Interviewer: The target is the SCP2 sterol-binding domain-containing protein from Rhabdothermincola.

Target sequence: MLRFLSDEWLAALERAAEAATDAVDPDLDMVIQQVVTDDEGTEVAYHLVLRGGRVRAHRGRASAPTVTFITDRDTAARISQGIQSAQAAFMTGGLRIGGDIRALASQQAAVAGVQDLFGALRAETSY

Starting binder: MERERERRRLREVMERKMRPFIEFLRRKFGEDVARRVERRFRRLLRFVFENPEDSEEVLARLKLGMSFAGETTAEEIFAFYDRVERLIEQ

A model of the two together, with the target as the first chain:
């Protein structure tokens, strides 16, 4: 229904994050930047703000992200479909992590749980 | 003295976490993979202890690698350690 990373998909991501209440560890305080580039060099960026037990999603680049996840489009699609875990992509280099990697390492279990909040969106996503 | 005690405690904590991780690898991939990863893990930890100012990223990646190994193949784990080791070879 919604094409992965399209404007409509990003709008749906923003709504899904707004609808997710008290599903995030209240001790998390970080901004996770996602950057997806295709083989033509076109970039889609969005970021998640994890604060106060809530998640919010915003299009574009954050001014001061805590960590940045960088993938190509195929890797992002495989992760979204569950074909490849984000963890495996990181281990093989297909997902690169920049910024405050120490913050991620100390909070990684809570951050991993955020993906579960977007299951309905994934069910309506086309690739 | 205080710095030395703190470094010793960090080593003890990381070695304690390493043991169940290596045992997990042994069960999943066999003795050869577990032994090879343990050797590389210990080498990287030694770098961390000897270079406290320049090792925070290496330490963070070691922690993430232990947490994420359950979702990987042995080949992916070796590729991961290759990349971490390149951080200290430069």
């Amino acid at each position: 229904m919604l094409r992965f990373l399209s404007d409509e998909w990003l709008a749906a991501l923003e709504r899904a994050a707004e609808a997710a209440t008290d599903a995030v560890d209240p001790d998390l305080d970080m901004v996770i930047q996602q950057v997806v580039t295709d083989d033509e060099g076109t970039e889609v960026a969005y970021h998640l703000v994890l604060r106060g037990g809530r998640v919010r999603a915003h299009r574009g680049r954050a001014s001061a992200p805590t960590v940045t996840f960088i993938t190509d489009r195929d890797t992002a699609a495989r992760i979204s479909q569950g074909i490849q875990s984000a963890q495996a992509a990181f281990m093989t280099g297909g997902l690169r992590i920049g910024g405050d990697i120490r913050a991620l390492a100390s909070q990684q279990a809570a951050v991993a749980g955020v993906q579960d909040l977007f299951g309905a969106l994934r069910a309506e996503t086309s690739y | 003295m205080e710095r030395e005690r703190e470094r010793r405690r960090l080593r003890e904590v990381m070695e304690r976490k390493m043991r169940p991780f290596i045992e997990f690898l042994r069960r999943k991939f066999g003795e050869d993979v577990a032994r090879r990863v343990e050797r590389r893990f210990r080498r990287l930890l030694r770098f961390v202890f000897e270079n406290p100012e320049d090792s925070e990223e290496v330490l963070a990646r070691l922690k993430l690698g232990m947490s994420f190994a359950g979702e990987t193949t042995a080949e992916e784990i070796f590729a991961f350690y290759d990349r971490v080791e390149r951080l200290i070879e430069q």

Designer: All structures and outcomes here are computed, and none has been confirmed by experiment.

Interviewer: The binder's F80, in helix 4, rests against the target's F90 and M91. True or false: F80->I is predicted to weaken binding.

Designer: True. The complex can no longer be modelled with confidence. The smaller, branched isoleucine probably cannot cover that hydrophobic pair as a ring does.

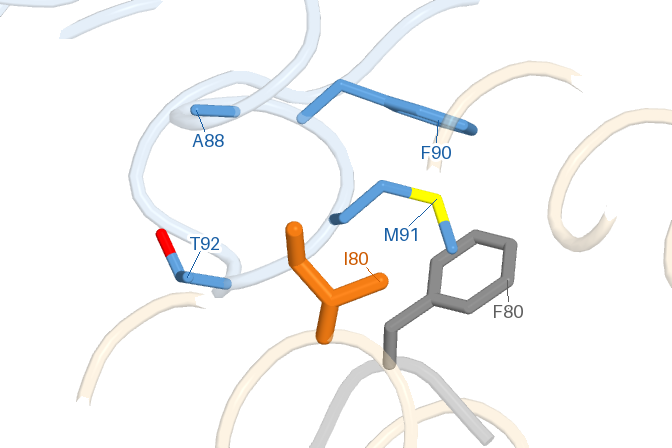
F80->I near target A88, F90, M91 and T92, with the old side chain gray, the new one orange and target residues blue. Only one of the repeated predictions is pictured each time, with dashes for its possible hydrogen bonds; the text counts only contacts that most of the models share.

Interviewer: The binder's F68, in helix 3, touches target Q87, F90 and M91. If F68->H were built, would you expect it to beat the baseline?

Designer: Probably not; it should fall short. No reliable pose emerges. Histidine keeps a ring, but one likely too polar for these neighbors.

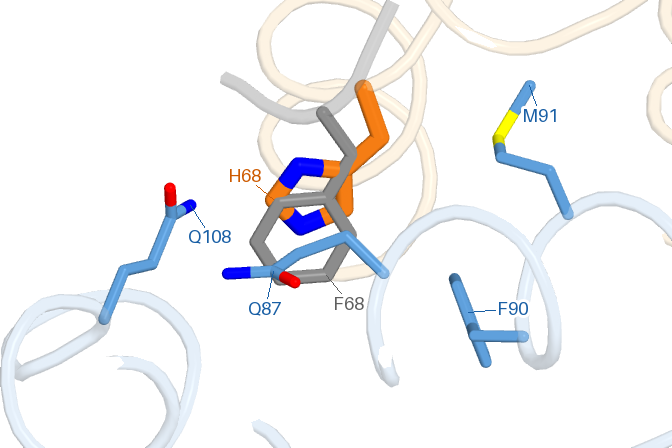
F68->H near target Q87, F90, M91 and Q108.

Interviewer: Binder E56 forms a salt bridge with target R102, E71 touches Q87, and E76 touches T92. Does E56->W + E71->Y + E76->M enhance predicted affinity?

Designer: No, it diminishes it, and the binder's placement becomes uncertain. Losing the salt bridge may matter, but no single mutation can be blamed.

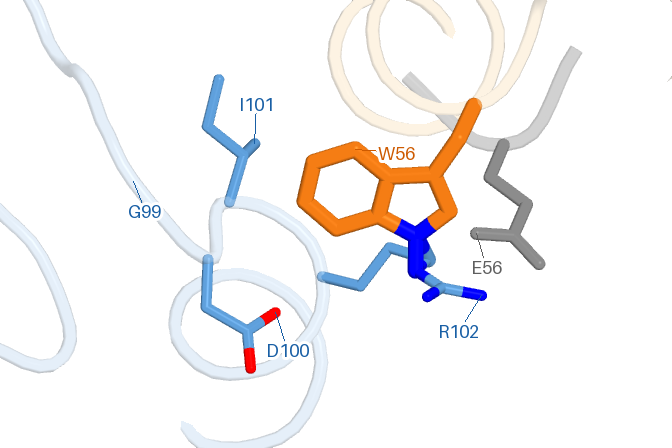
E56->W near target G99, D100, I101 and R102.

Interviewer: Binder R61, in helix 3, lies against target I101. True or false: R61->Q makes a weaker binder in the model.

Designer: False, it is predicted to be stronger, and becomes the baseline. Q61 meets target F90 instead. The binder's F80 gains a backbone hydrogen bond with M91 and T72 reaches Q87, while F68 loses M91 and R83 loses its bond to that residue's backbone. A shorter, neutral side chain may let the binder settle better on this hydrophobic surface.

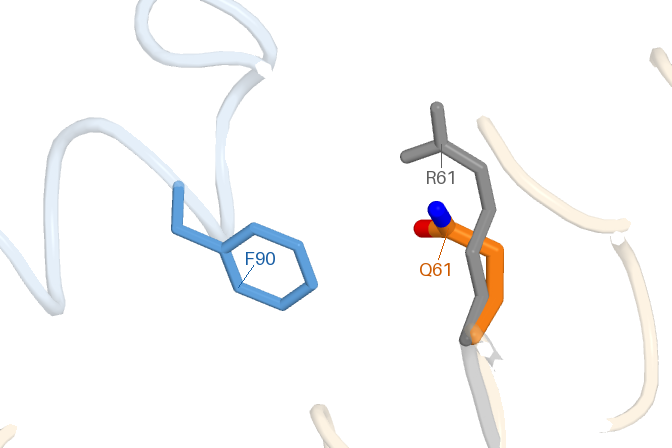
R61->Q near target F90, with the old binder laid onto the new pose.

Interviewer: Binder F68 now touches target Q87, F90, I97 and Q108. Would F68->H be expected to outdo this new baseline?

Designer: No, it should fall far short. Again there is no trustworthy pose, which suggests that the site around F90 and I97 still prefers a nonpolar ring.

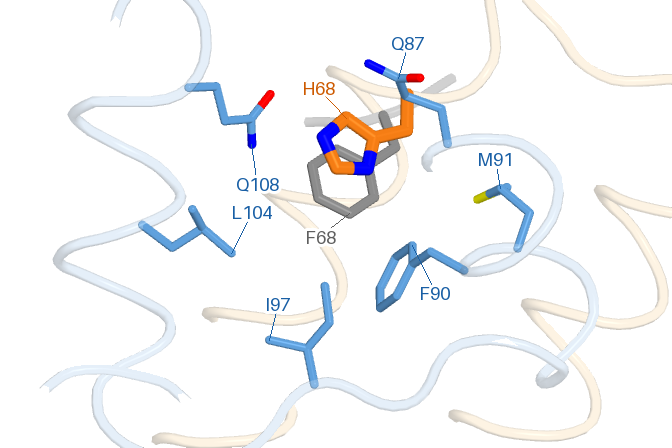
F68->H near target Q87, F90, M91, I97, L104 and Q108.

Interviewer: Binder F80 has its contacts with target F90 and M91, plus the backbone bond. Does F80->I improve modelled affinity here?

Designer: No, it drops sharply, and the docking is unresolved. Isoleucine is hydrophobic too, so size and shape probably matter.

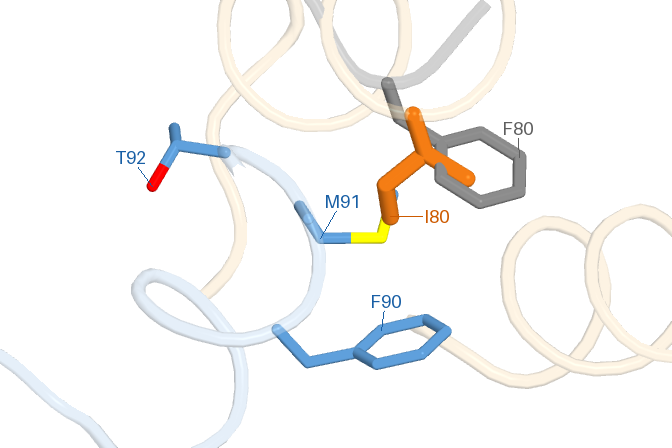
F80->I near target F90, M91 and T92, with the variant laid onto the earlier design's pose.

Interviewer: Binder F68 sits by target Q87, F90, I97 and Q108; in helix 4, I77 touches M91 and A79 grazes M91 and T92. True or false: F68->Y + I77->F + A79->E lowers predicted affinity.

Designer: True. Y68 hydrogen-bonds to Q108 and meets M91 but leaves I97. F77 keeps M91, and E79 makes no lasting contact. Binder E71 gains a hydrogen bond to S85, while F80 and R83 lose bonds to the target's backbone. The new bonds apparently don't compensate, though the cause can't be assigned to one mutation.

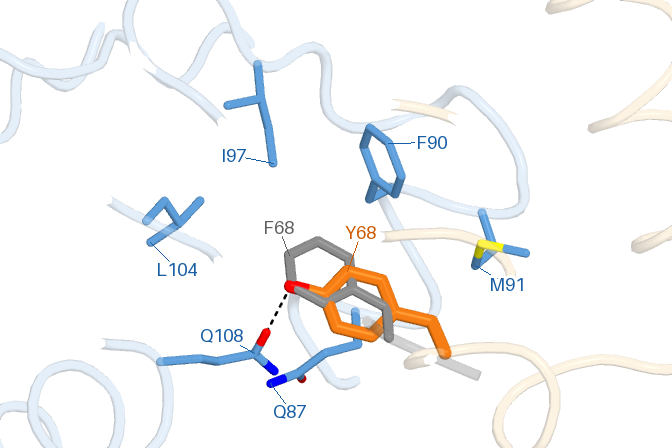
F68->Y near target Q87, F90, M91, I97, L104 and Q108.

Interviewer: Binder A60, in helix 3, only brushes target I101. Assuming A60->D were built, would it be expected to bind better than the baseline?

Designer: Most likely, yes, so it is carried forward. D60 makes fuller contact with I101. Its charge might also suit the nearby target R102, but no salt bridge appears.

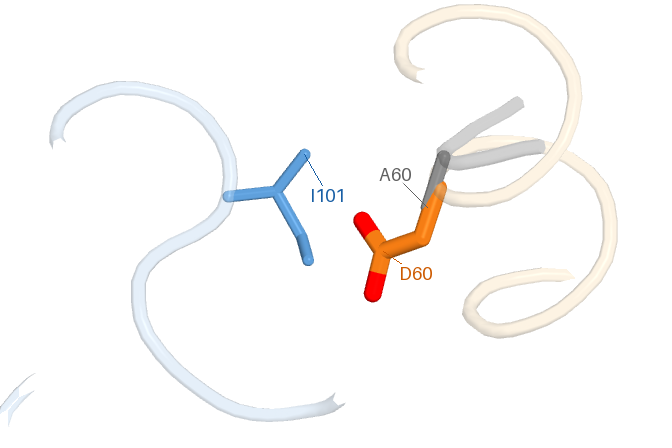
A60->D near target I101.

Interviewer: With binder D60 against target I101, does D60->E raise predicted affinity?

Designer: No, it lowers it. E60 has no stable hold on the target. The charge is unchanged, so aspartate's shorter length seems to be what fits.

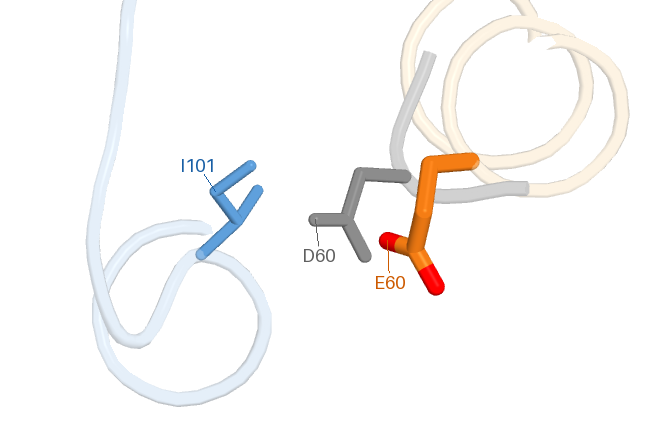
D60->E near target I101.

Interviewer: Binder I77 touches target M91. True or false: I77->F alone weakens modelled binding.

Designer: True, and by a lot. No dependable pose remains. The ring may be awkwardly large, although it did reach M91 in the earlier combination, so that explanation is tentative.

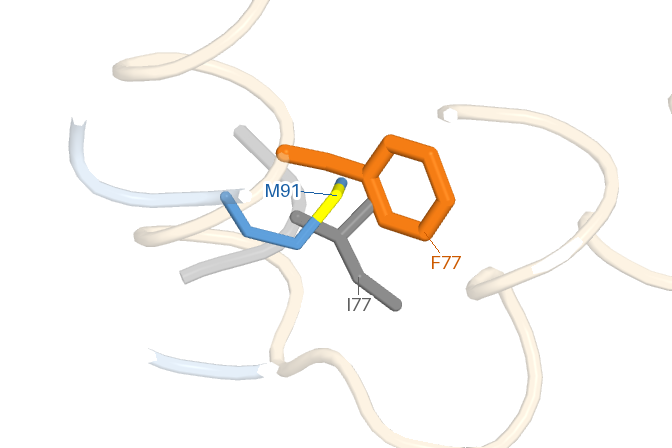
I77->F near target M91.

Interviewer: Binder E76, in helix 4, lies against target A88 and T92. Would an E76->M variant be expected to beat the baseline?

Designer: No, it should trail badly. M76 keeps both neighbors, while binder Q61 loses F90 and R83 regains its bond to M91's backbone. These shifts don't readily explain so large a drop.

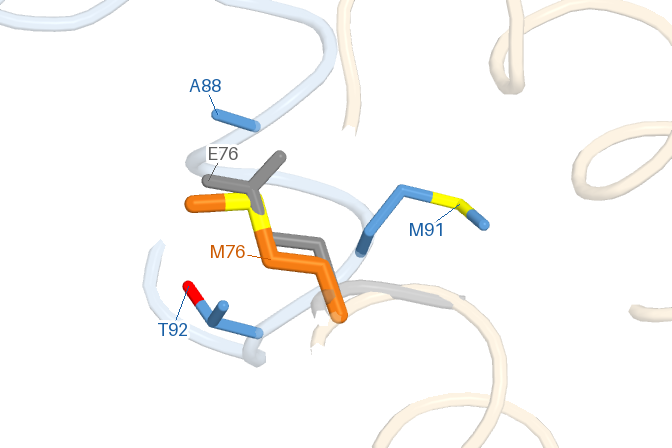
E76->M near target A88, M91 and T92.

Interviewer: Binder T72, in the loop between helices 3 and 4, touches target Q87 and M91. Does T72->I enhance computed affinity?

Designer: No, it is greatly diminished. I72 keeps both contacts, but binder E71 loses Q87. The larger side chain may crowd the loop.

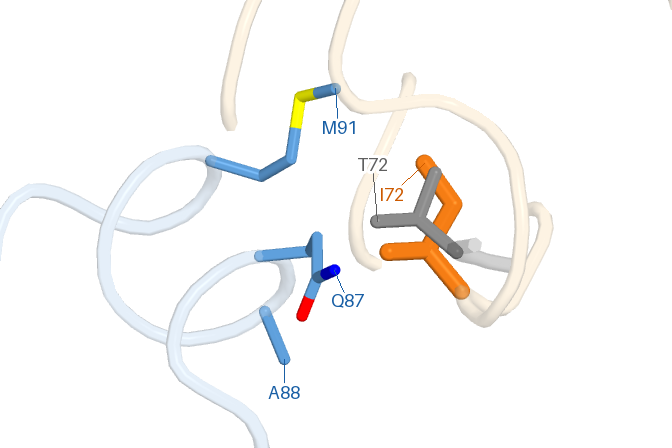
T72->I near target Q87, A88 and M91.

Interviewer: Back to binder F68, among target Q87, F90, I97 and Q108. True or false: F68->N is predicted to bind more weakly.

Designer: True, much more weakly. N68 keeps Q87 and F90 but misses I97 and Q108, and binder Q61 loses F90. Added backbone hydrogen bonds involving binder E71 and R83 apparently cannot replace the large nonpolar ring.

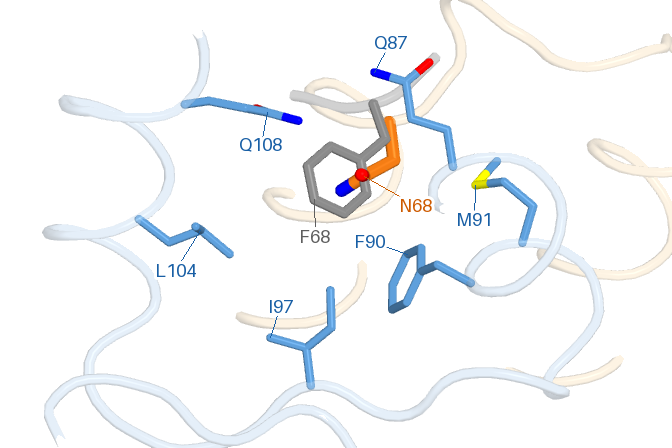
F68->N near target Q87, F90, M91, I97, L104 and Q108.

Interviewer: Take binder I77 again, against target M91. If I77->E were made, would you expect it to surpass the baseline?

Designer: Probably not; it should do worse. E77 hardly reaches M91, and a carboxylate is likely a poor partner for methionine.

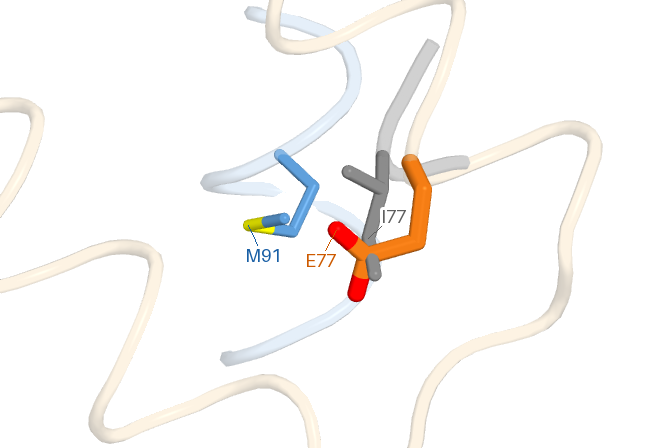
I77->E near target M91.

Interviewer: Binder K63, in helix 3, sits near the target's R102, also positive. E71 touches Q87, and T72 touches Q87 and M91. Does K63->W + E71->H + T72->Q increase predicted affinity?

Designer: No, it falls steeply. W63 lies against I101 and R102, but H71 has no consistent contact, Q72 trades Q87 for A88, and binder E76 loses A88 and T92. Disruption around the loop may outweigh removing the charge repulsion.

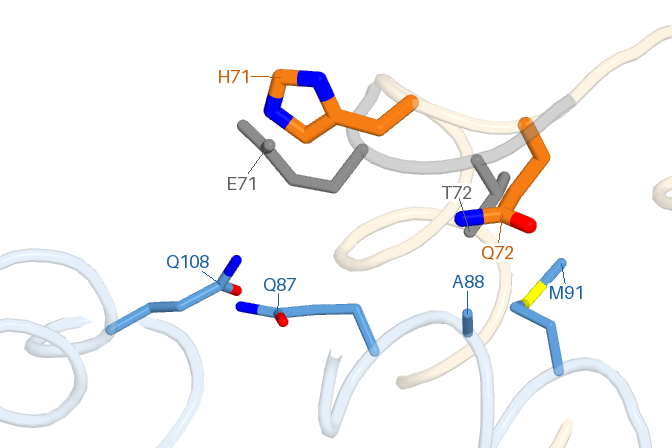
T72->Q + E71->H near target Q87, A88, M91 and Q108.

Interviewer: Binder E76 still touches target A88 and T92. True or false: E76->T weakens binding in the model.

Designer: True. T76 swaps A88 for M91. Among other shifts, binder R83 leaves G93 and moves its backbone bond from F90 to M91. Since methionine also fares poorly here, glutamate's length and charge may both matter.

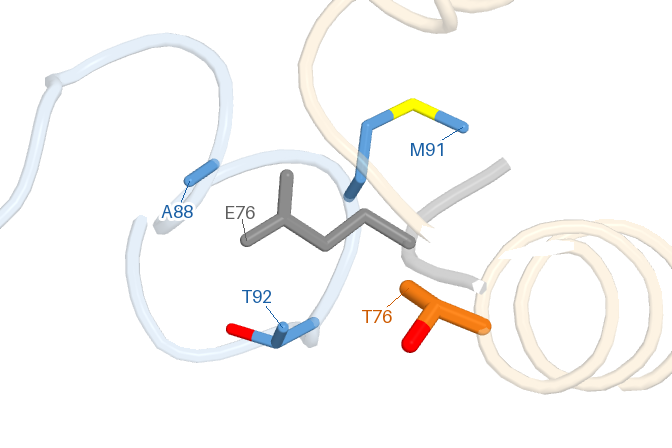
E76->T near target A88, M91 and T92.

Interviewer: Binder K63 remains near target R102, E71 against Q87, and T72 against Q87 and M91. Would K63->Y + E71->Y + T72->V be expected to outperform the baseline?

Designer: Most likely, yes, and all three are kept. Y63 lies against R102 and hydrogen-bonds to it, replacing the like-charge pairing. Y71 spans Q87 and Q108. V72 keeps Q87 and M91 and adds A88, perhaps because it is nonpolar yet threonine-sized. The gain belongs to the set, since none is tested alone.

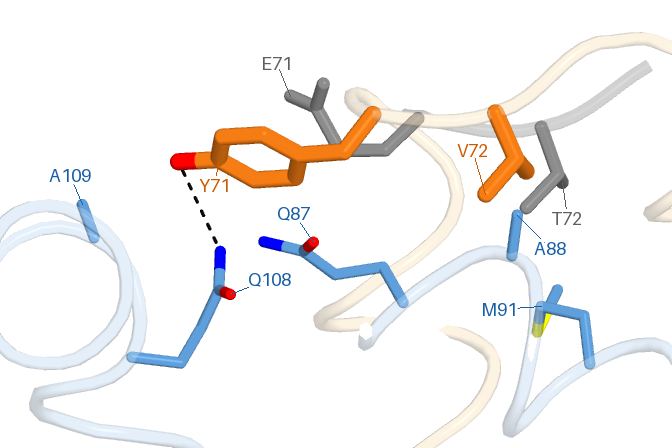
T72->V + E71->Y near target Q87, A88, M91, Q108 and A109.

Interviewer: Binder R7, in helix 1, has no regular contact with the target. Does R7->L enhance predicted affinity?

Designer: No, it is comparable, so the baseline stands. L7 also stays off the interface, which probably explains why. Binder E76 loses A88 at no evident cost.

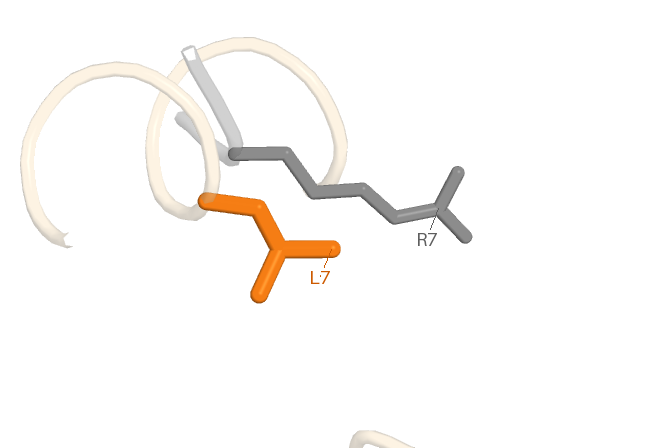
R7->L, with no target residue close enough to be drawn.

Interviewer: Which design comes out best overall?

Designer: The one carrying A60->D + R61->Q + K63->Y + E71->Y + T72->V. It is predicted to bind far better than the start, with a confidently modelled interface.

Final binder: MERERERRRLREVMERKMRPFIEFLRRKFGEDVARRVERRFRRLLRFVFENPEDSEEVLDQLYLGMSFAGYVTAEEIFAFYDRVERLIEQ

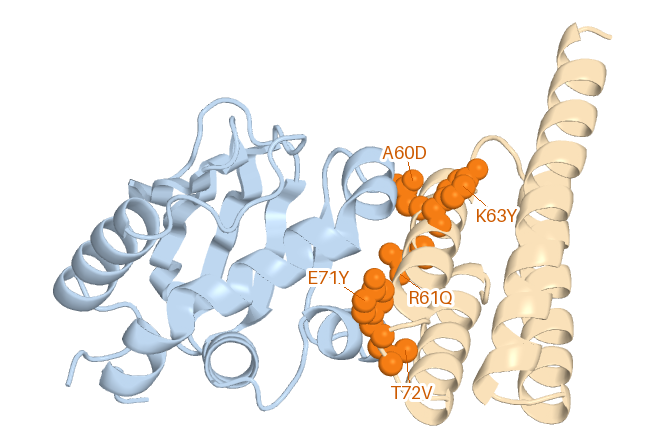
The whole final complex, with the target pale blue, the binder pale orange and side chains that differ from the start as orange spheres.

Interviewer: So what does this target want from a binder?

Designer: The predictions favor nonpolar cover for the target's F90, M91, I97 and I101. On the binder, that means phenylalanine at 68 and 80, supported by L64 and I77. Around that core they favor a short aspartate at 60 by I101, a neutral glutamine at 61 by F90, and glutamate at 76 by A88 and T92. As a group, they favor tyrosine at 63 against R102, tyrosine at 71 across Q87 and Q108, and a compact valine at 72. Binder S67, F80 and R83 add hydrogen bonds to the target's backbone at A105, M91 and F90, respectively.

The predictions argue against smaller or more polar residues at 68, isoleucine at 80, a longer acid at 60, a ring or an acid at 77, and bulk at 72. Added hydrophobicity is not enough by itself: methionine at 76 and isoleucine at 72 both keep their contacts, yet are predicted to bind far more weakly.